Shaping a nanobody against the toxin HicA

A glutamate projects from a helix of the bacterial toxin HicA, offering its carboxylate to the backbone of a nanobody loop. Nearby on this target lie an arginine and a hydrophobic patch. Every structure and binding effect described here comes from computation, and none has been measured.

Target sequence: MTEKILGQMRREPTNVRFSALLKVCTQYFGEPRRSGTSHAVFKTPWPGDPRVNIQNDNGKAKAYQVRQVLQAIEKLTESQHAR

Starting nanobody sequence: QVQLQESGGGLVQTGGSLRLSCKASGRVFDDYTMAWSRQAPGKQREFVASIGALTRSTYYSGSVKGRFTVSRDNAKETVYLQMNDLKPEDSAVYYCAARDFLKRSSNPGSFEYWGRGTQVTVSS

Structure prediction before any mutation:
């Protein structure tokens, strides 16, 4: 299920629902530090960027945040293959 | 499906340089983490270098760090390995590998697609 949402995030970052992005972020980064109906903030294991903050823009996620989440997911997994 | 073709291998003297290329064909090169691994006779395949799809972050094994540089040109669907200050222990078949960084794997660091390899031989 998440794989389908990730494909959409990659191909159509301007057309991702907030609820879908929230599900992806929760799966990769755990429960948000802060959340409400309009936003969610997640911890990352690194300082600084990319951050994982997402905002509800009339039911859709903001495209730049979708791209930031993709970068964060890649960063999260990169150290594992280098071992 | 992604098909990978390495080139640029050959015979080189100790201290010399080679540049390997790996041309990818198929779908969406931009989505793949690209990597180089190598295998010498009688040894297990070992990781050499990788470069991220979005982050473009590079990673190197300790044995090649400072001597090898991985890079990618997405327009040409090609990943490169610049190998400097080559040593006899770098002699191996070098394989290009690719994985979609978003696909979940039970074995983190595994690669989905592999090339046929190109031989690098470093003489004394």
């Amino acid at each position: 299920m998440t794989e389908k949402i990730l494909g959409q995030m990659r191909r159509e970052p301007t057309n991702v629902r907030f609820s879908a992005l929230l599900k992806v972020c929760t799966q990769y980064f755990g429960e948000p530090r802060r959340s409400g109906t309009s936003h969610a903030v997640f911890k990352t294991p690194w300082p600084g960027d990319p951050r994982v903050n997402i905002q509800n823009d009339n039911g859709k996620a903001k495209a730049y945040q979708v791209r930031q989440v993709l970068q964060a997911i890649e960063k999260l997994t990169e150290s594992q293959h280098a071992r | 499906q992604v098909q990978l073709q390495e080139s640029g291998g050959g015979l080189v003297q100790t201290g010399g340089s080679l540049r390997l290329s790996c041309k990818a064909s198929g779908r969406v090169f931009d989505d793949y983490t690209m990597a180089w691994s190598r295998q010498a006779p009688g040894k297990q395949r070992e990781f050499v270098a990788s470069i991220g799809a979005l982050t473009r972050s590079t990673y190197y094994s300790g044995s090649v760090k400072g001597r090898f540089t991985v890079s990618r040109d997405n327009a040409k669907e090609t990943v490169y390995l610049q190998m400097n200050d080559l040593k006899p222990e770098d002699s191996a078949v070098y394989y290009c590998a690719a994985r979609d960084f978003l696909k979940r794997s039970s074995n983190p660091g595994s690669f989905e697609y592999w090339g046929r390899g190109t031989q690098v031989t470093v003489s004394s």

The glutamate is target Glu74, and it accepts backbone hydrogen bonds from binder Ala53, Leu54 and Thr55 in CDR2, the second of the three binding loops. Each variant is built on and compared with the current lead, initially this starting design.

The first variant combines L102F and E112D in CDR3. Binder Leu102 rests against target Leu6, Arg10, Leu70 and Ile73, while Glu112 has no lasting contact. The variant ranks lower in the predictions. It cannot be placed reliably on the target, possibly because a rigid ring fits the leucine's space poorly.

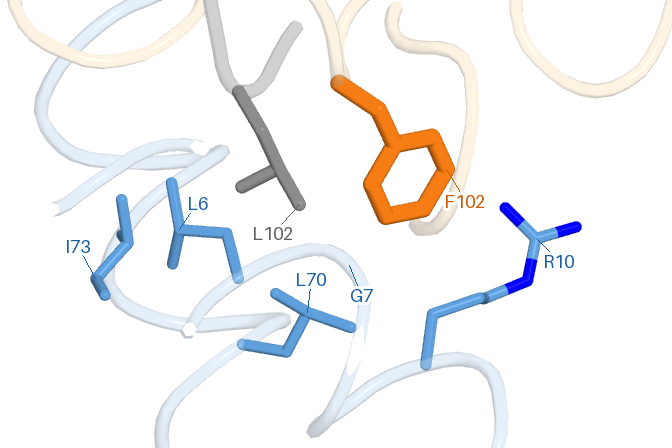
L102F, with the old side chain gray, the new one orange, and target Leu6, Gly7, Arg10, Leu70 and Ile73 blue. Throughout, dashed lines are the polar contacts of just the one model drawn; some don't hold up in repeat predictions, and the text doesn't count them.

R99N, F101Y and L102W also alter CDR3. Besides the leucine, they replace Arg99, which grazes target Thr77 and His81, and Phe101, which lies against target Glu74. The predicted effect is negative, and no dependable pose emerges. Excess bulk at 102 is again plausible, though not isolated.

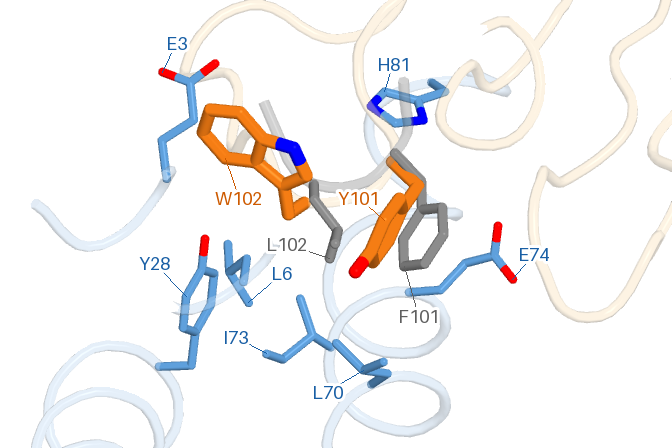
L102W and F101Y near target Leu6, Leu70, Ile73 and Glu74.

The next variant carries T33S, S50W and A53Y. In CDR1, Thr33 brushes target Glu74; in CDR2, Ser50 brushes target His81 and Ala53 bonds to Glu74. This is a far poorer predicted binder, with an uncertain placement. Large rings replacing small side chains may keep CDR2 from approaching the glutamate.

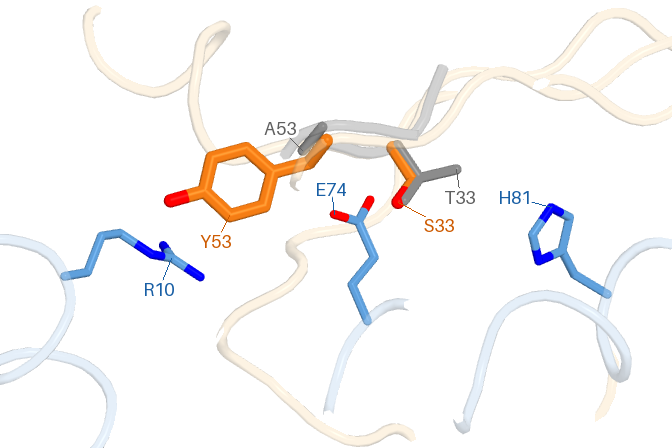
A53Y and T33S laid onto the earlier pose, with target Arg10, Glu74 and His81.

D31E, S57M and D100Y replace the CDR1 and CDR3 aspartates that form salt bridges with target Arg10, plus a CDR2 serine that skims target Glu78. The modelled interface deteriorates. Disturbed charge pairing is a reasonable suspicion, but the new contacts are unresolved.

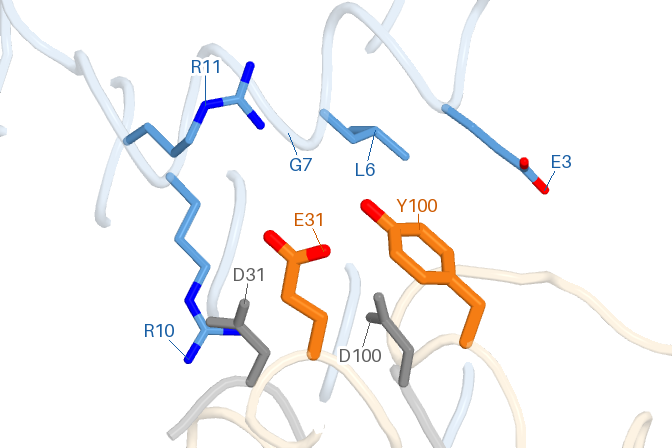
D31E and D100Y beside target Glu3, Leu6, Arg10 and Arg11.

A53Y returns with L54K and F111H. Binder Leu54 touches target Leu70 and Gln71 and, like Ala53, bonds to Glu74; Phe111 in CDR3 leans on target His81. Together the substitutions are expected to hurt. The pose is uncertain, perhaps because CDR2 gains bulk and brings a charge toward a hydrophobic side chain.

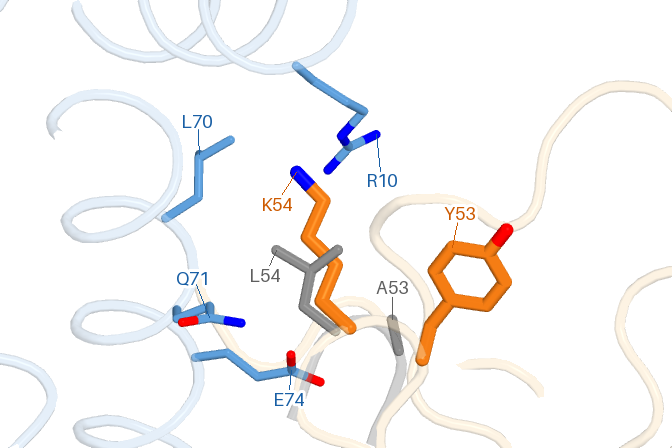
L54K and A53Y laid onto the earlier pose, with target Arg10, Leu70, Gln71 and Glu74.

D100E, F101Y and R104S change the CDR3 residues that respectively pair with target Arg10, cover Glu74, and lightly touch Gln27 and Tyr28. The result is a poorer predicted binder with no reliable placement. Even an added methylene or hydroxyl might upset a close fit, although the arginine's loss could also matter.

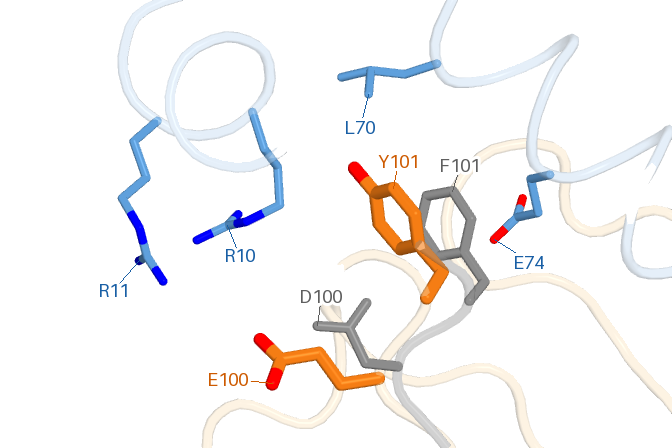
F101Y and D100E near target Arg10, Arg11, Leu70 and Glu74.

S57A and K103L replace residues with only glancing contacts, to target Glu78 and Glu3 respectively. Predicted binding is essentially unchanged, and the current lead stays. Ala57 has no steady partner, and Leu103 grazes target His81. Binder Thr33 takes over from Thr55 in hydrogen bonding to target Glu78, so gains and losses may cancel.

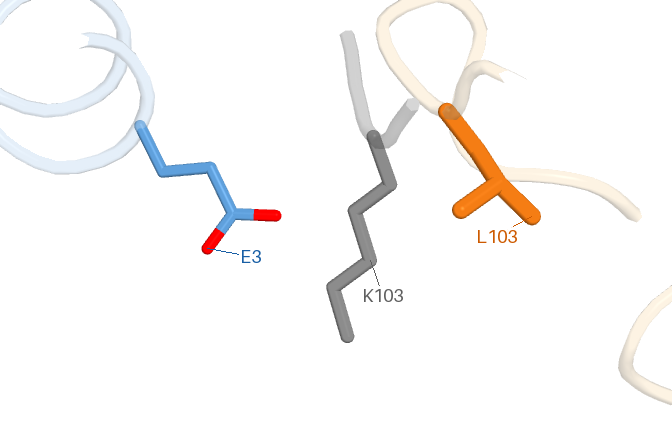
K103L with target Glu3.

V28A, A53F and L54P alter a CDR1 valine with no lasting contact and the CDR2 pair whose backbone bonds to target Glu74. The modelled interface deteriorates sharply, leaving no trustworthy pose. Proline lacks the amide hydrogen needed to donate such a bond, and a ring at 53 may add crowding.

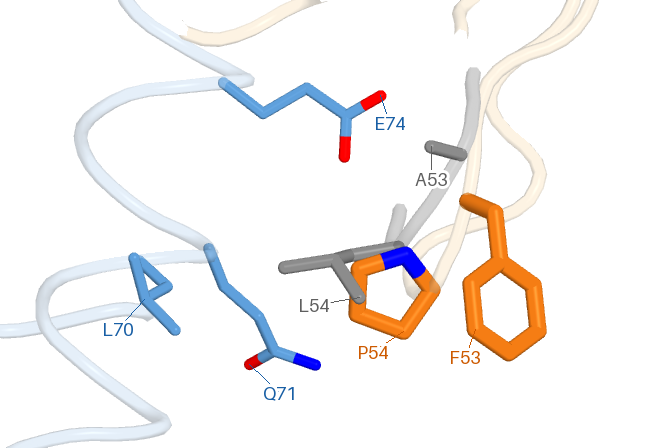
L54P and A53F laid onto the earlier pose, with target Leu70, Gln71 and Glu74.

V28P, S50L and F101M replace the same valine, the serine near target His81 and the phenylalanine on target Glu74. The variant ranks about level and is set aside. Pro28 brushes target Arg11, Leu50 settles against His81, and Met101 keeps the Glu74 contact while adding a backbone hydrogen bond to Thr77. Position 101 apparently accepts a flexible nonpolar side chain.

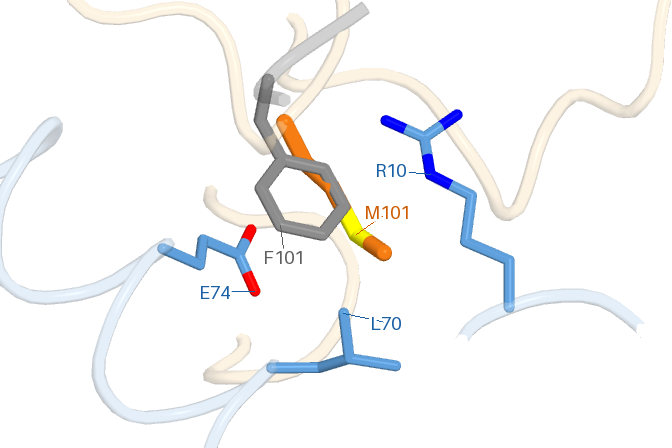
F101M beside target Arg10, Leu70 and Glu74.

S50P, Y59V and F111N come next. Binder Ser50 and Phe111 adjoin target His81, while Tyr59 in CDR2 hydrogen bonds to target Glu78 and lies against it and Ala82. The predicted effect is neutral, so none is kept. Val59 and Asn111 lose steady contact, but Pro50 meets target Glu78 and Phe101 reaches Ile73. The old aromatic contacts seem dispensable, or at least replaceable.

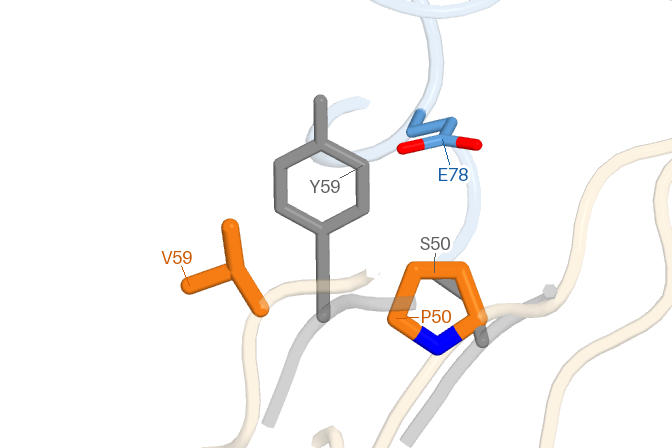
Y59V and S50P near target Glu78, with the old binder laid onto the new pose.

T33N and L102P replace the threonine bordering target Glu74 and the leucine on the hydrophobic patch. Predicted binding ranks lower, and the pose is unresolved. Proline may constrain CDR3 unfavorably, or asparagine may be too polar for position 33.

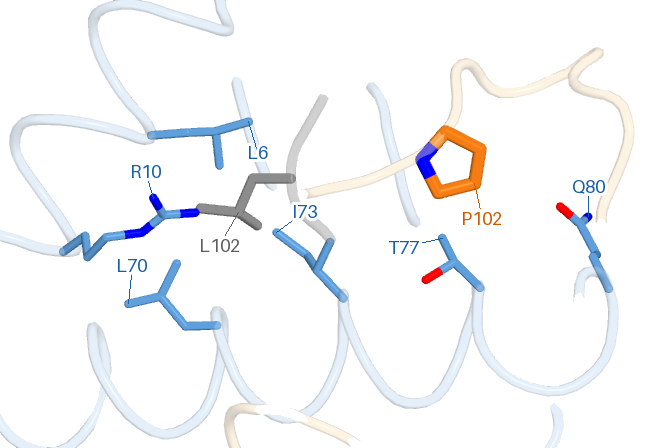
L102P laid onto the earlier pose, with target Leu6, Arg10, Leu70 and Ile73.

Another variant joins L54R, T55K and F111Y. Binder Leu54 covers target Leu70 and Gln71, Thr55 engages Glu74 and Glu78, and Phe111 meets His81. The predicted effect is strongly negative, with no credible placement. Positive charges might seem suited to those glutamates, but long basic side chains probably disrupt the close approach of CDR2.

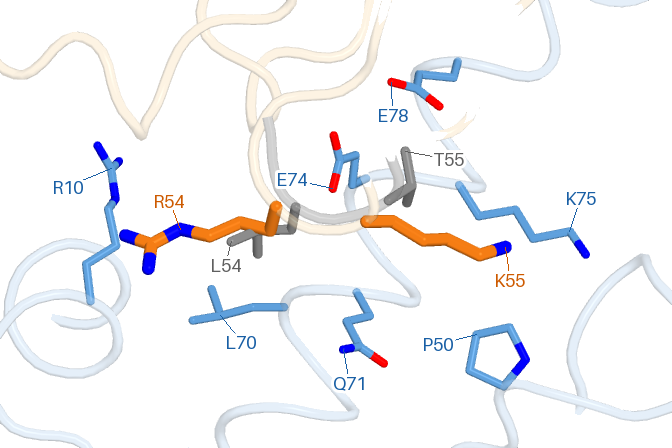
T55K and L54R among target Arg10, Leu70, Gln71, Glu74, Lys75 and Glu78.

F111Y is next combined with V28D and N107P. Of the old residues, only Phe111 has a steady partner, target His81. The modelled interface improves, and this variant becomes the current lead. Tyr111 just reaches target Glu78, while Asp28 and Pro107 make no lasting contact. Binder Thr33 now rests on target Glu78, and Thr55 moves its side-chain hydrogen bond from Glu78 to Glu74 and touches Gln71. Proline may steady CDR3, but the contacts single out no cause.

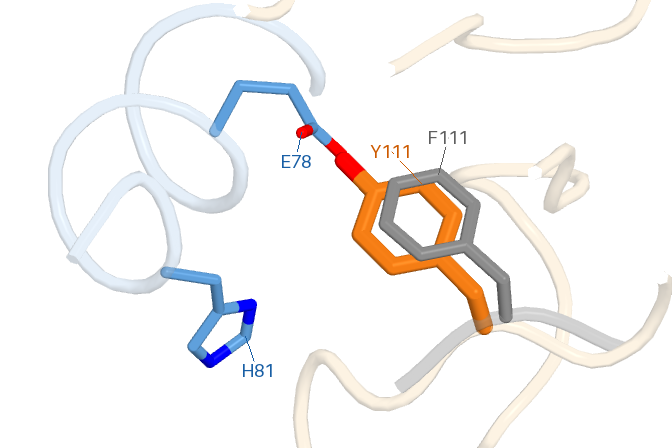
F111Y with target Glu78 and His81.

T33I and D100H replace the threonine now on target Glu78 and an aspartate paired with target Arg10. The variant is a better predicted binder, and both substitutions carry forward. In a shifted pose, Ile33 spans target Glu74 and Glu78, while His100 has no steady partner. Binder Phe101 gains contact with target Arg10 and Leu70 and a backbone hydrogen bond to Thr77. Broader nonpolar packing, including against the glutamates' methylene groups, may outweigh the loss of the salt bridge and some other contacts.

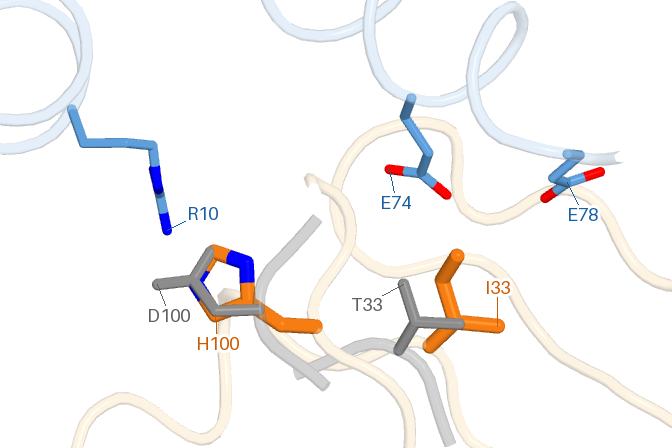
T33I and D100H near target Arg10, Glu74 and Glu78.

L54I is made alone. By now, binder Leu54 lies against target Arg10 and Leu70, with backbone hydrogen bonds to Gln71 and Glu74. The substitution is expected to help and joins the current lead. Ile54 fits against target Leu70, Gln71 and Glu74, keeping the backbone bond to Glu74. Since the two side chains are isomers, shape is the likely reason: branching nearer the backbone seems to suit this helix surface.

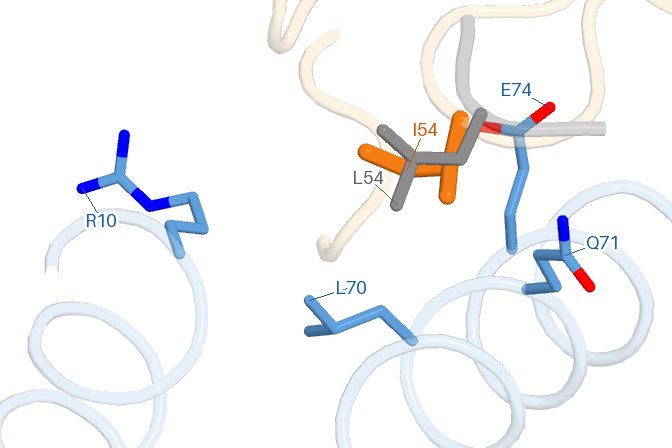
L54I beside target Arg10, Leu70, Gln71 and Glu74.

S105Y, P108Y and G109L enlarge three CDR3 residues. Ser105 shares a main-chain hydrogen bond with target Thr77, while Pro108 and Gly109 have no persistent contacts. The variant ranks far lower in the predictions and is dropped. Tyr105 lies on target His81 instead of bonding to Thr77, and Tyr108 and Leu109 find no partner. The proline and glycine may matter through the loop shape they support.

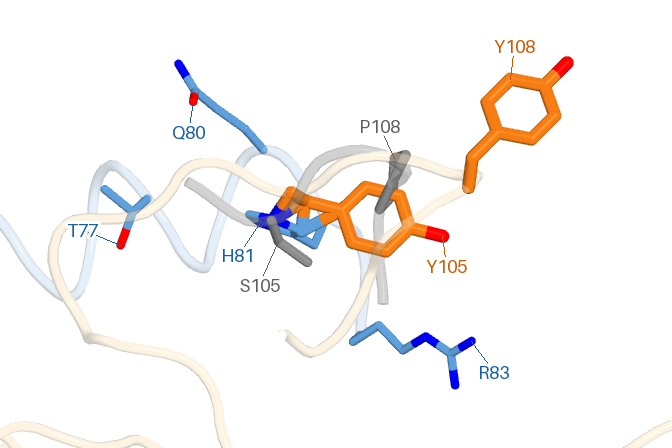
S105Y and P108Y near target Thr77, Gln80, His81 and Arg83.

S57R, L102G and S106T follow. Neither serine has a steady contact, and binder Leu102 now rests only on target Leu6. The predicted effect is positive, giving a new current lead. The pose shifts, and the Gly102 backbone hydrogen bonds to target Tyr28, while Arg57 and Thr106 remain unengaged. Binder Ala53 and Arg99 gain hydrogen bonds to target Arg10 and His81 respectively, and framework Phe47 meets target Arg83, although Ser105 loses its bond. With Phe101 already on the hydrophobic patch, flexibility at 102 may be worth more than a side chain.

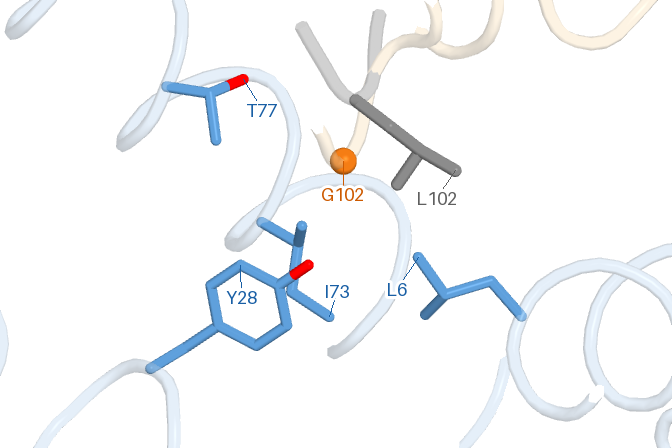
L102G with target Leu6, Tyr28, Ile73 and Thr77.

H100K, P107W and P108L alter CDR3 again. His100 now lies against target Glu3 and Leu6, Pro108 touches target Ala82, and Pro107 has no steady partner. The modelled interface deteriorates greatly, and the current lead stands. Lys100 and Leu108 lose those contacts, and Trp107 merely skims target His81 and Arg83. Binder Ile33, Phe47 and Arg99 also lose packing, suggesting that a changed loop shape unsettles the wider interface.

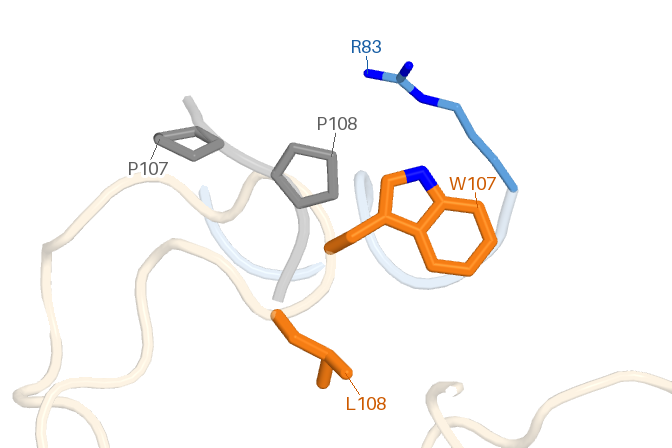
P107W and P108L near target Arg83, with the old binder laid onto the new pose.

The best design overall therefore carries V28D, T33I, L54I, S57R, D100H, L102G, S106T, N107P and F111Y. It is a far better predicted binder than the starting nanobody, and its interface is modelled with confidence.

Final sequence: QVQLQESGGGLVQTGGSLRLSCKASGRDFDDYIMAWSRQAPGKQREFVASIGAITRRTYYSGSVKGRFTVSRDNAKETVYLQMNDLKPEDSAVYYCAARHFGKRSTPPGSYEYWGRGTQVTVSS

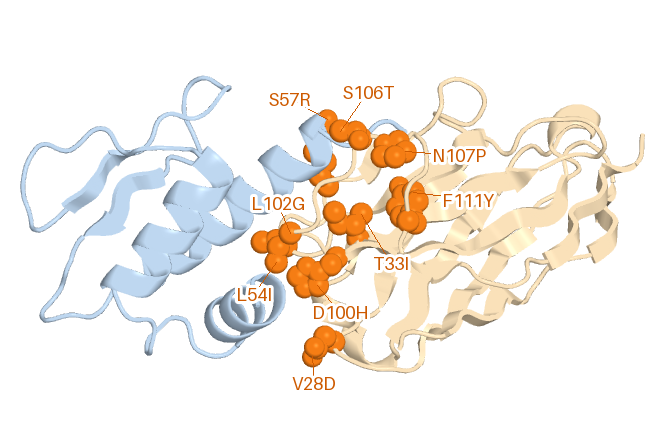
The final complex, with the target pale blue, the binder pale orange and side chains that differ from the start as orange spheres.

For this target, the predictions favor a CDR2 whose backbone closely holds target Glu74: a small alanine at binder position 53, a branched hydrophobic residue at 54 and a hydrogen-bonding threonine at 55. Isoleucine at 54 is the only substitution whose predicted benefit is isolated; the other preferences are inferred from combinations. The favored binder lays Ile33 across target Glu74 and Glu78, and a nonpolar Phe101 over target Leu6, Leu70 and Ile73. It pairs Asp31 with target Arg10, Arg27 with target Glu3 and Arg99 with target Glu78. Its CDR3 brings His100 to target Glu3 and Leu6, Gly102 to Tyr28, Pro108 and Gly109 to Ala82, and Tyr111 to His81.

The predictions disfavor combinations that put aromatic rings at binder positions 53 or 102, tyrosine at 101, long basic side chains at 54 or 55, proline at 54 or 102, or larger residues in place of Pro108 and Gly109. Overall, they favor compact side chains and loops that let the binder's backbone approach the target.